Side-chain replacements in a nanobody against a phage protein

The target is a phage protein, or possibly one domain of it: MKKTYRLDIEGKHPERLLEAGKHDIRKYIKRERGKALPAGADFWDFDSKAGIDETSAQPVPFAELIRAVDALVAAGNTQFYVEVLRKPGKRTPRPATEPTVSAESDFQD

The starting nanobody, numbered sequentially like the target: QLQLVESGGGLVQAGGSMRLSCAASRNVIIIQYGWHRQAPGKQRELVAKIENGRTDYADSVKGRFTISRDNTKNTVYLQMNSLKVEDTAVYYCAAYVISDLRTYWGQGTQVTVSS

This is the structural model for those sequences.
Amino acid sequence: MKKTYRLDIEGKHPERLLEAGKHDIRKYIKRERGKALPAGADFWDFDSKAGIDETSAQPVPFAELIRAVDALVAAGNTQFYVEVLRKPGKRTPRPATEPTVSAESDFQD
Amino acid sequence: QLQLVESGGGLVQAGGSMRLSCAASRNVIIIQYGWHRQAPGKQRELVAKIENGRTDYADSVKGRFTISRDNTKNTVYLQMNSLKVEDTAVYYCAAYVISDLRTYWGQGTQVTVSS
Repeated sequence: MKKTYRLDIEGKHPERLLEAGKHDIRKYIKRERGKALPAGADFWDFDSKAGIDETSAQPVPFAELIRAVDALVAAGNTQFYVEVLRKPGKRTPRPATEPTVSAESDFQD
Repeated sequence: QLQLVESGGGLVQAGGSMRLSCAASRNVIIIQYGWHRQAPGKQRELVAKIENGRTDYADSVKGRFTISRDNTKNTVYLQMNSLKVEDTAVYYCAAYVISDLRTYWGQGTQVTVSS
């Protein structure tokens, strides 16, 4: 998935457009996770980017993708770009933190 | 590179008010802003944080301090009211940057509350 979401559409609320964009991203991820796994993969993982547009987009940890979208909008931007590329993943059986779209973190060093 | 520039510190009498500002240089995705403080002989502590309009405060400052951001200026503020001598500390701005998962710190501004 490589997509730009506009928030400045005439006659539409930016907040509704943001929530619709997040829903679209979550729906894509859910669909891709349901697809058949290749040999040697434990799950479908993702590489992600976010930014104002494709040329300024930066790599972001997949678990932080929705937080990155929220941060871009909170900075006053009228659009955001996301890139979500599916890849095979391997699960560590022990204390590994699994990627999620709703993960949060506090300030840390 | 991200730079955080703090301003607004200084000397104030107890019961007074002060506003700290922190301007971020630009062009990185900042998930969360925070204000931390370090009093003499103490560890640095979180005072307030803001992420996507959601705020959180240390119990010692609730109802007296307010963190806010200006969407148009890439700036975060700490409004400090009803100041106490115990609020005397160096105040640090912090920004959590998503691309490298690192917290960037300002150089700190001294706040001194005299009785």

All structures and changes in binding described here are computationally predicted, not measured.

The first variant, V28I/T103L, scores about level with the starting sequence. V28, in the binder's CDR1 loop, only grazes target Q58, and isoleucine there makes no lasting contact. Position 103 in CDR3 has no stable partner as threonine or leucine, so the added hydrophobic surface apparently goes unused. The starting design remains the parent sequence, the best so far and the basis of the next variant.

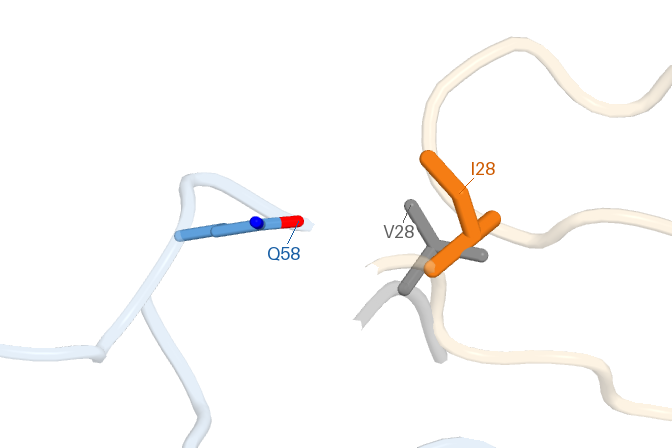
V28I near target Q58, with the old side chain in gray, the new one in orange and the target in blue. Throughout, dashed lines are the polar contacts of just the one model drawn; a bond that most other predictions lack is treated as absent in the text.

T103P leaves computed binding essentially unchanged and is set aside. Proline restricts the backbone but, like threonine, has no steady hold on the target. Nearby, binder L101 stops packing against target P61, a loss the model tolerates.

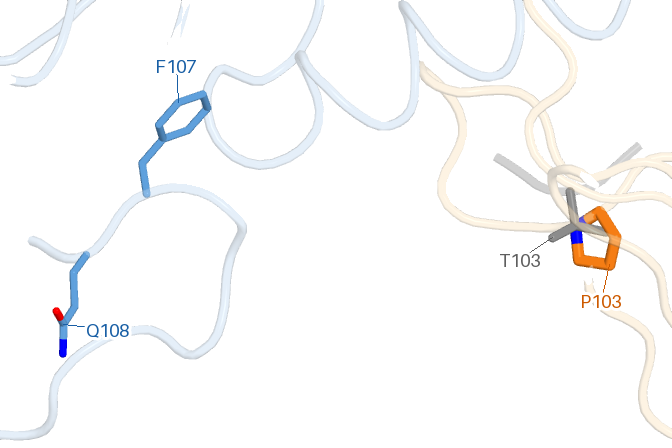
T103P with target F107 and Q108.

For I30W/T103Y, the calculation shows no real change, and the parent sequence stays. In CDR1, tryptophan merely brushes target A71, as isoleucine does, and Y103 finds no partner. Binder N52 also loses its packing against target D70. Large aromatic rings offer much surface to bury, but these seem to have nowhere to bury it.

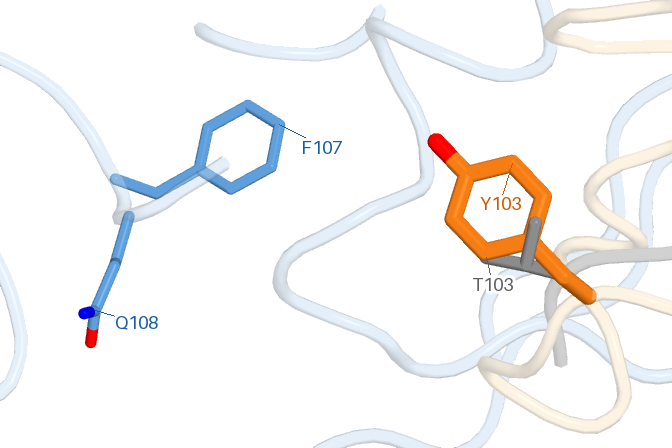
T103Y with target F107 and Q108.

Y33W/I98M is about equal to the parent sequence by the score and is not retained. In CDR1, W33 gains a glancing contact with target F107. In CDR3, I98 lies against target E64 and A68, whereas the longer, flexible methionine reaches A68 and L72. Binder E51 also gains packing against target R67. One set of contacts may simply be traded for another of similar worth.

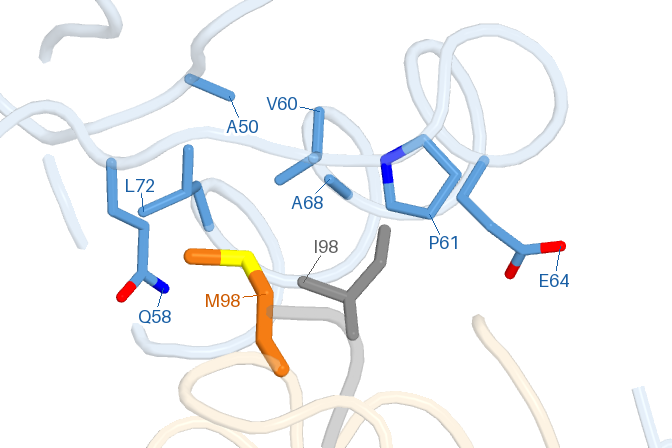
I98M among target A50, V60, E64, A68 and L72.

With K49R/T103S, the modelled interface neither improves nor deteriorates appreciably, and the parent sequence stands. Both replacements are conservative, preserving a positive charge in CDR2 and a small hydroxyl side chain in CDR3. Neither position engages the target consistently, before or after.

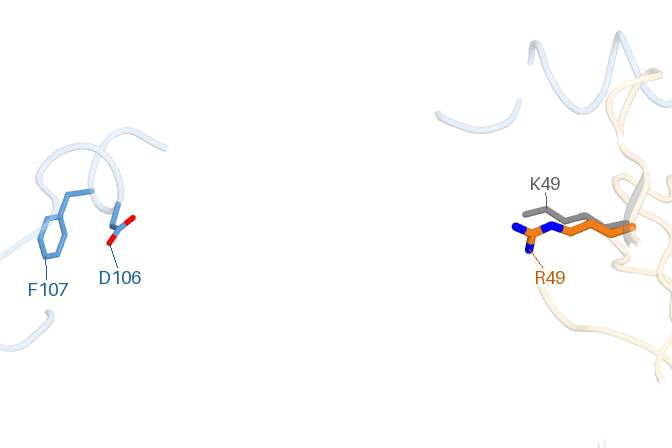
K49R with target D106 and F107.

I31L/E51D scores below the parent sequence and is dropped. Both original residues meet target R67: I31 in CDR1 rests against it, and E51 in CDR2 forms a salt bridge with it. The variant cannot be placed reliably on the target, so its contacts are unknown. Aspartate keeps the charge but is one methylene shorter and may not reach, while leucine branches differently from isoleucine. Either could be responsible.

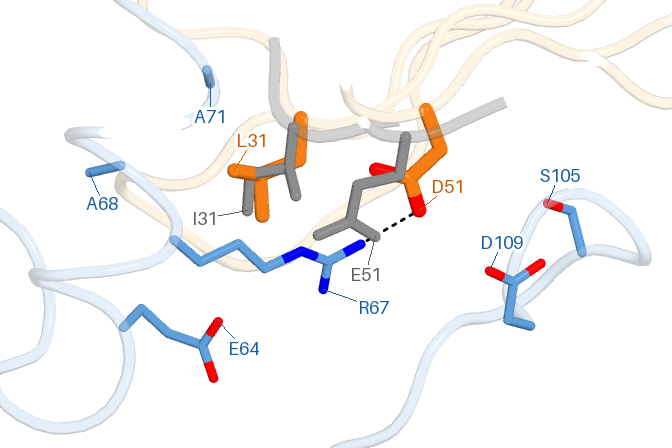
I31L/E51D with target residues including E64, R67, A68 and A71.

With I31P/S99F, computed binding goes up. P31 keeps the contact with target R67 and adds A71, while F99 in CDR3 only skims target Q58 and P59, as serine does. Elsewhere, binder Y96 gains a hydrogen bond to target E64, and binder I98 now meets R67. The compact proline ring may seat CDR1 more snugly against the target helix, although this pair does not separate the two effects. Both replacements enter the parent sequence.

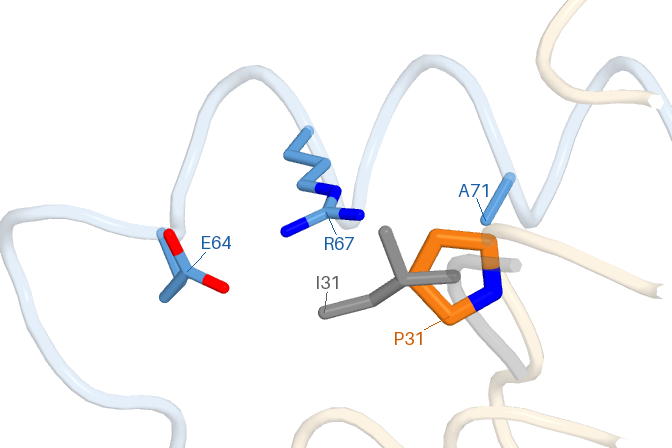
I31P with target E64, R67 and A71.

I30Y/Y96L/I98H is strongly disfavored by the calculation and is discarded. In the parent sequence, I30 hardly reaches target A71, but Y96 and I98 together cover target E64, R67 and A68. Leucine removes the ring and hydroxyl at 96, and histidine puts a polar ring in place of an aliphatic side chain at 98. These CDR3 changes are the likelier causes, but no dependable model of the complex emerges to show it.

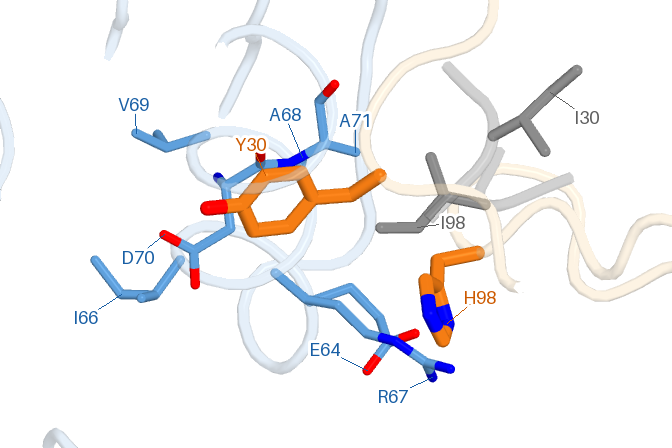
I98H and I30Y, laid onto the parent sequence's pose, with target E64, R67, A68 and A71.

Y96F proves superior by the score and is carried forward. Removing the hydroxyl sacrifices the hydrogen bond to target E64, while the ring still lies against target R67. The contacts alone do not explain the gain. One possibility is that, in this setting, the hydrogen bond does not repay the cost of stripping water from its partners.

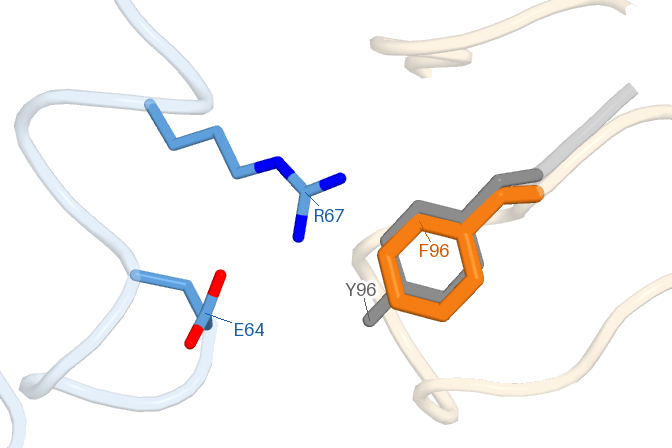
Y96F with target E64 and R67.

L101M makes little difference to the score, so leucine stays. Both side chains lie against target P61 and E64, as might be expected of hydrophobic residues of similar size. A backbone hydrogen bond between binder N27 and target Q58 disappears without an evident penalty.

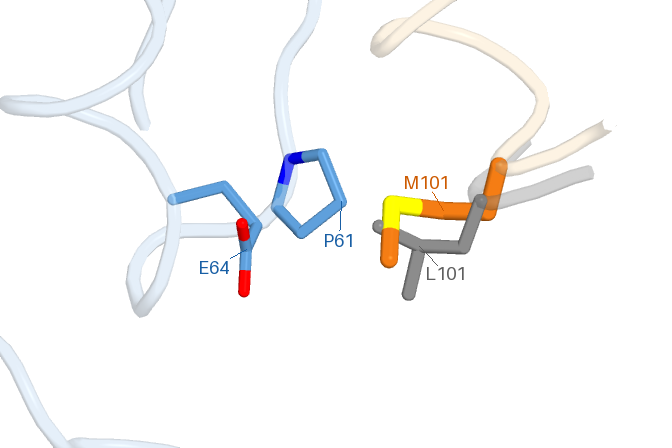
L101M with target P61 and E64.

With N52D, the modelled interface deteriorates sharply, and the replacement is rejected. N52 in CDR2 sits against target D70, whereas the variant has no well-defined placement. Aspartate has nearly the shape of asparagine but brings a negative charge next to the target's carboxylate. Because I30W/T103Y loses this packing with no net cost, repulsion is a more plausible cause than the missing contact.

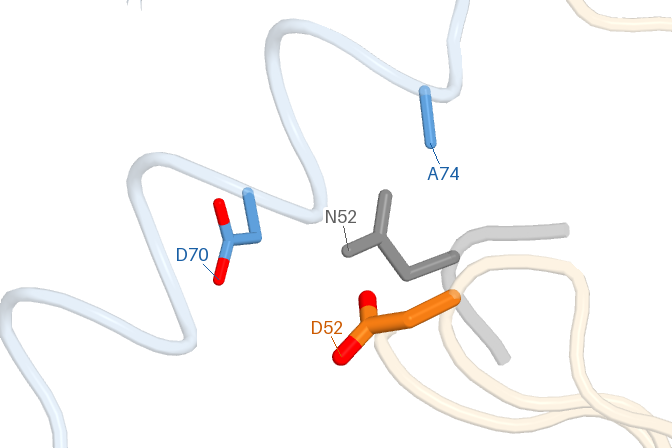
N52D with target D70 and A74.

E51F scores far below the parent sequence, which keeps its glutamate. Phenylalanine cannot form the salt bridge to target R67, and the calculation no longer settles on a bound arrangement. Taken with I31L/E51D, this suggests that the position needs both a negative charge and enough reach, though the bulk of the ring may also interfere.

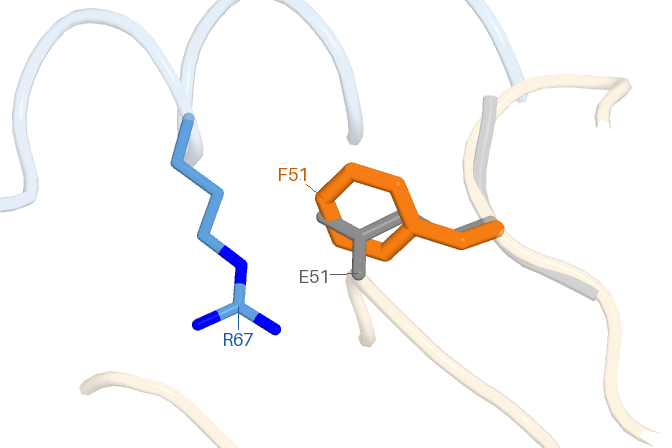
E51F, laid onto the parent sequence's pose, with target R67.

With I98Y, computed binding goes down steeply, and isoleucine is retained. I98 fits against target E64, R67 and A68, but the tyrosine variant yields no trustworthy complex. Since flexible methionine is tolerated in Y33W/I98M, the likely difficulty is fitting a large, rigid ring so close to the helix.

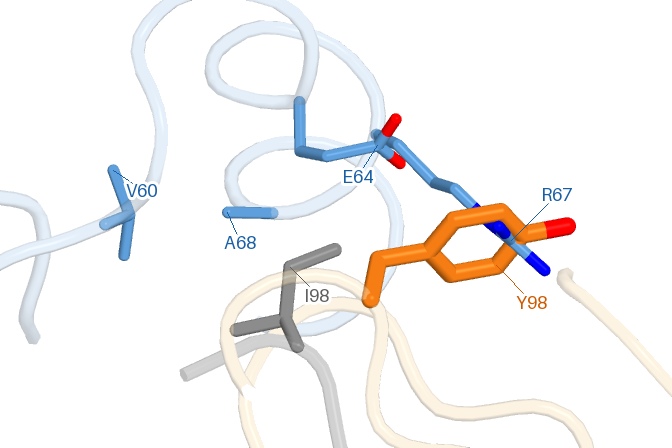
I98Y, laid onto the parent sequence's pose, with target V60, E64, R67 and A68.

E51L/I98L/L101S is greatly inferior by the score and goes no further. It removes the charge that pairs with target R67, alters the branching of the side chain against target A68, and shrinks the one against target P61 and E64. Its own position on the target is uncertain. Loss of the salt bridge would agree with E51F, but the blame cannot be assigned to one replacement.

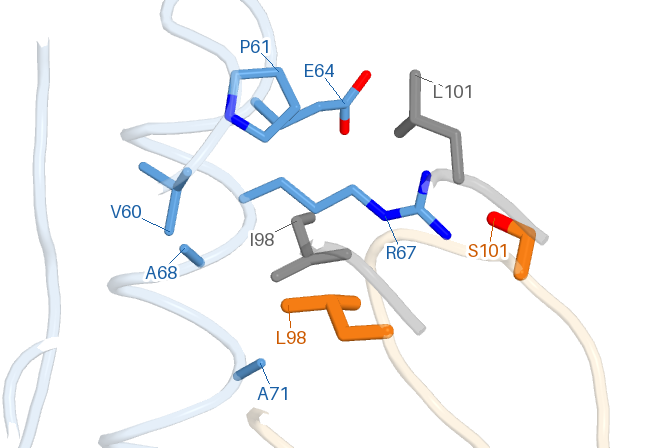
I98L and L101S with target P61, E64, R67 and A68.

V28T/P31W/N52H is heavily disfavored by the calculation, leaving the parent sequence as it is. V28 has no regular contact to lose, but P31 lies against target R67 and A71, and N52 against target D70. Tryptophan and histidine may crowd this face of the helix. With no reliable bound structure and several changes at once, that remains an inference.

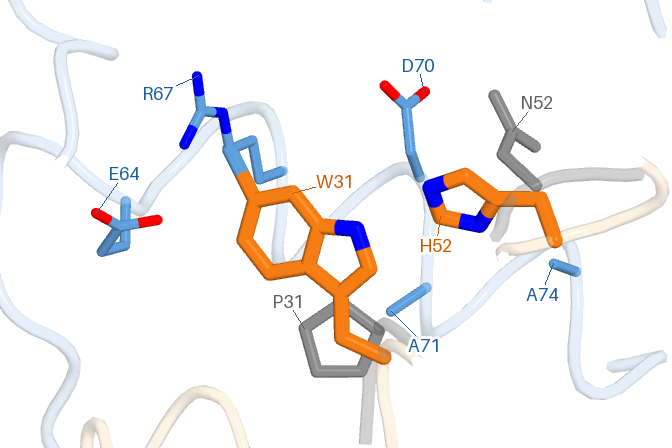
P31W and N52H with target E64, R67, D70, A71 and A74.

F96Y/F99S/L101R scores above the parent sequence and takes its place. Y96 regains the hydrogen bond to target E64 and packs against E64 as well as R67. Position 99 stays marginal, brushing target Q58 and P59 instead of P59 and P61. R101 keeps leucine's contact with P61 but not its packing against E64. Because tyrosine alone scores below phenylalanine at 96, the gain probably comes from the other replacements or from the combination. Arginine may suit the negative charge of nearby E64, although no salt bridge is seen.

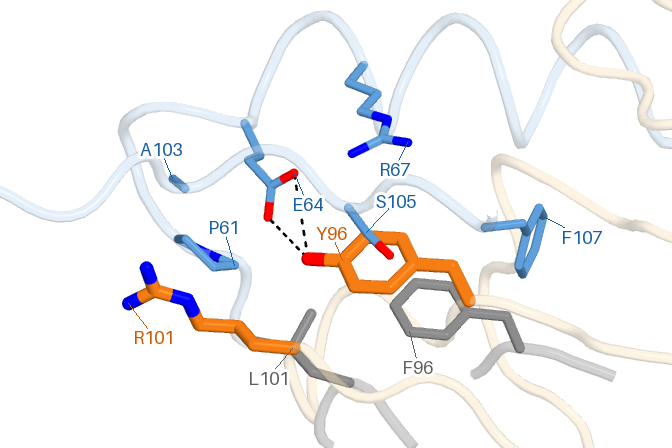
F96Y and L101R with target residues including P61, E64 and R67.

This variant is the best design overall: QLQLVESGGGLVQAGGSMRLSCAASRNVIIPQYGWHRQAPGKQRELVAKIENGRTDYADSVKGRFTISRDNTKNTVYLQMNSLKVEDTAVYYCAAYVISDRRTYWGQGTQVTVSS

With positions 96 and 99 back at their starting residues, it differs from the start only by I31P/L101R. It nevertheless scores far above the start, and its interface is predicted with confidence.

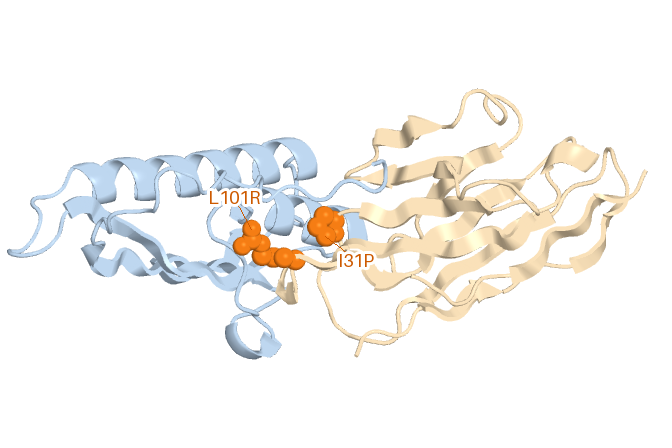
The whole complex, with the target in pale blue, the binder in pale orange and the I31P and L101R side chains as orange spheres.

The predictions favor a binder that gathers all three CDR loops around target R67 and its helix. On the binder, this means glutamate at 51 for the salt bridge, compact proline at 31 against R67 and A71, and neutral asparagine at 52 beside D70. CDR3 does best with an aromatic ring at 96, whose hydroxyl is dispensable, and an aliphatic residue such as isoleucine at 98. Position 101 meets target P61 as leucine, methionine or arginine, with arginine in the best combination.

Around this core, binder I29 lies against target A50, A68 and L72, and binder N27 makes a backbone hydrogen bond to target Q58. In the nanobody framework, R69 rests on target A75, and N71 forms a main-chain hydrogen bond with target G76. These binder positions are never varied, so their preferences are untested.

The calculations disfavor a negative charge at binder position 52, variants that shorten or remove the acidic side chain at 51, and variants with aromatic rings at 31 or 98. They show little to gain from added bulk at 28, 30, 33, 49 or 103, where side chains meet the target lightly or not at all.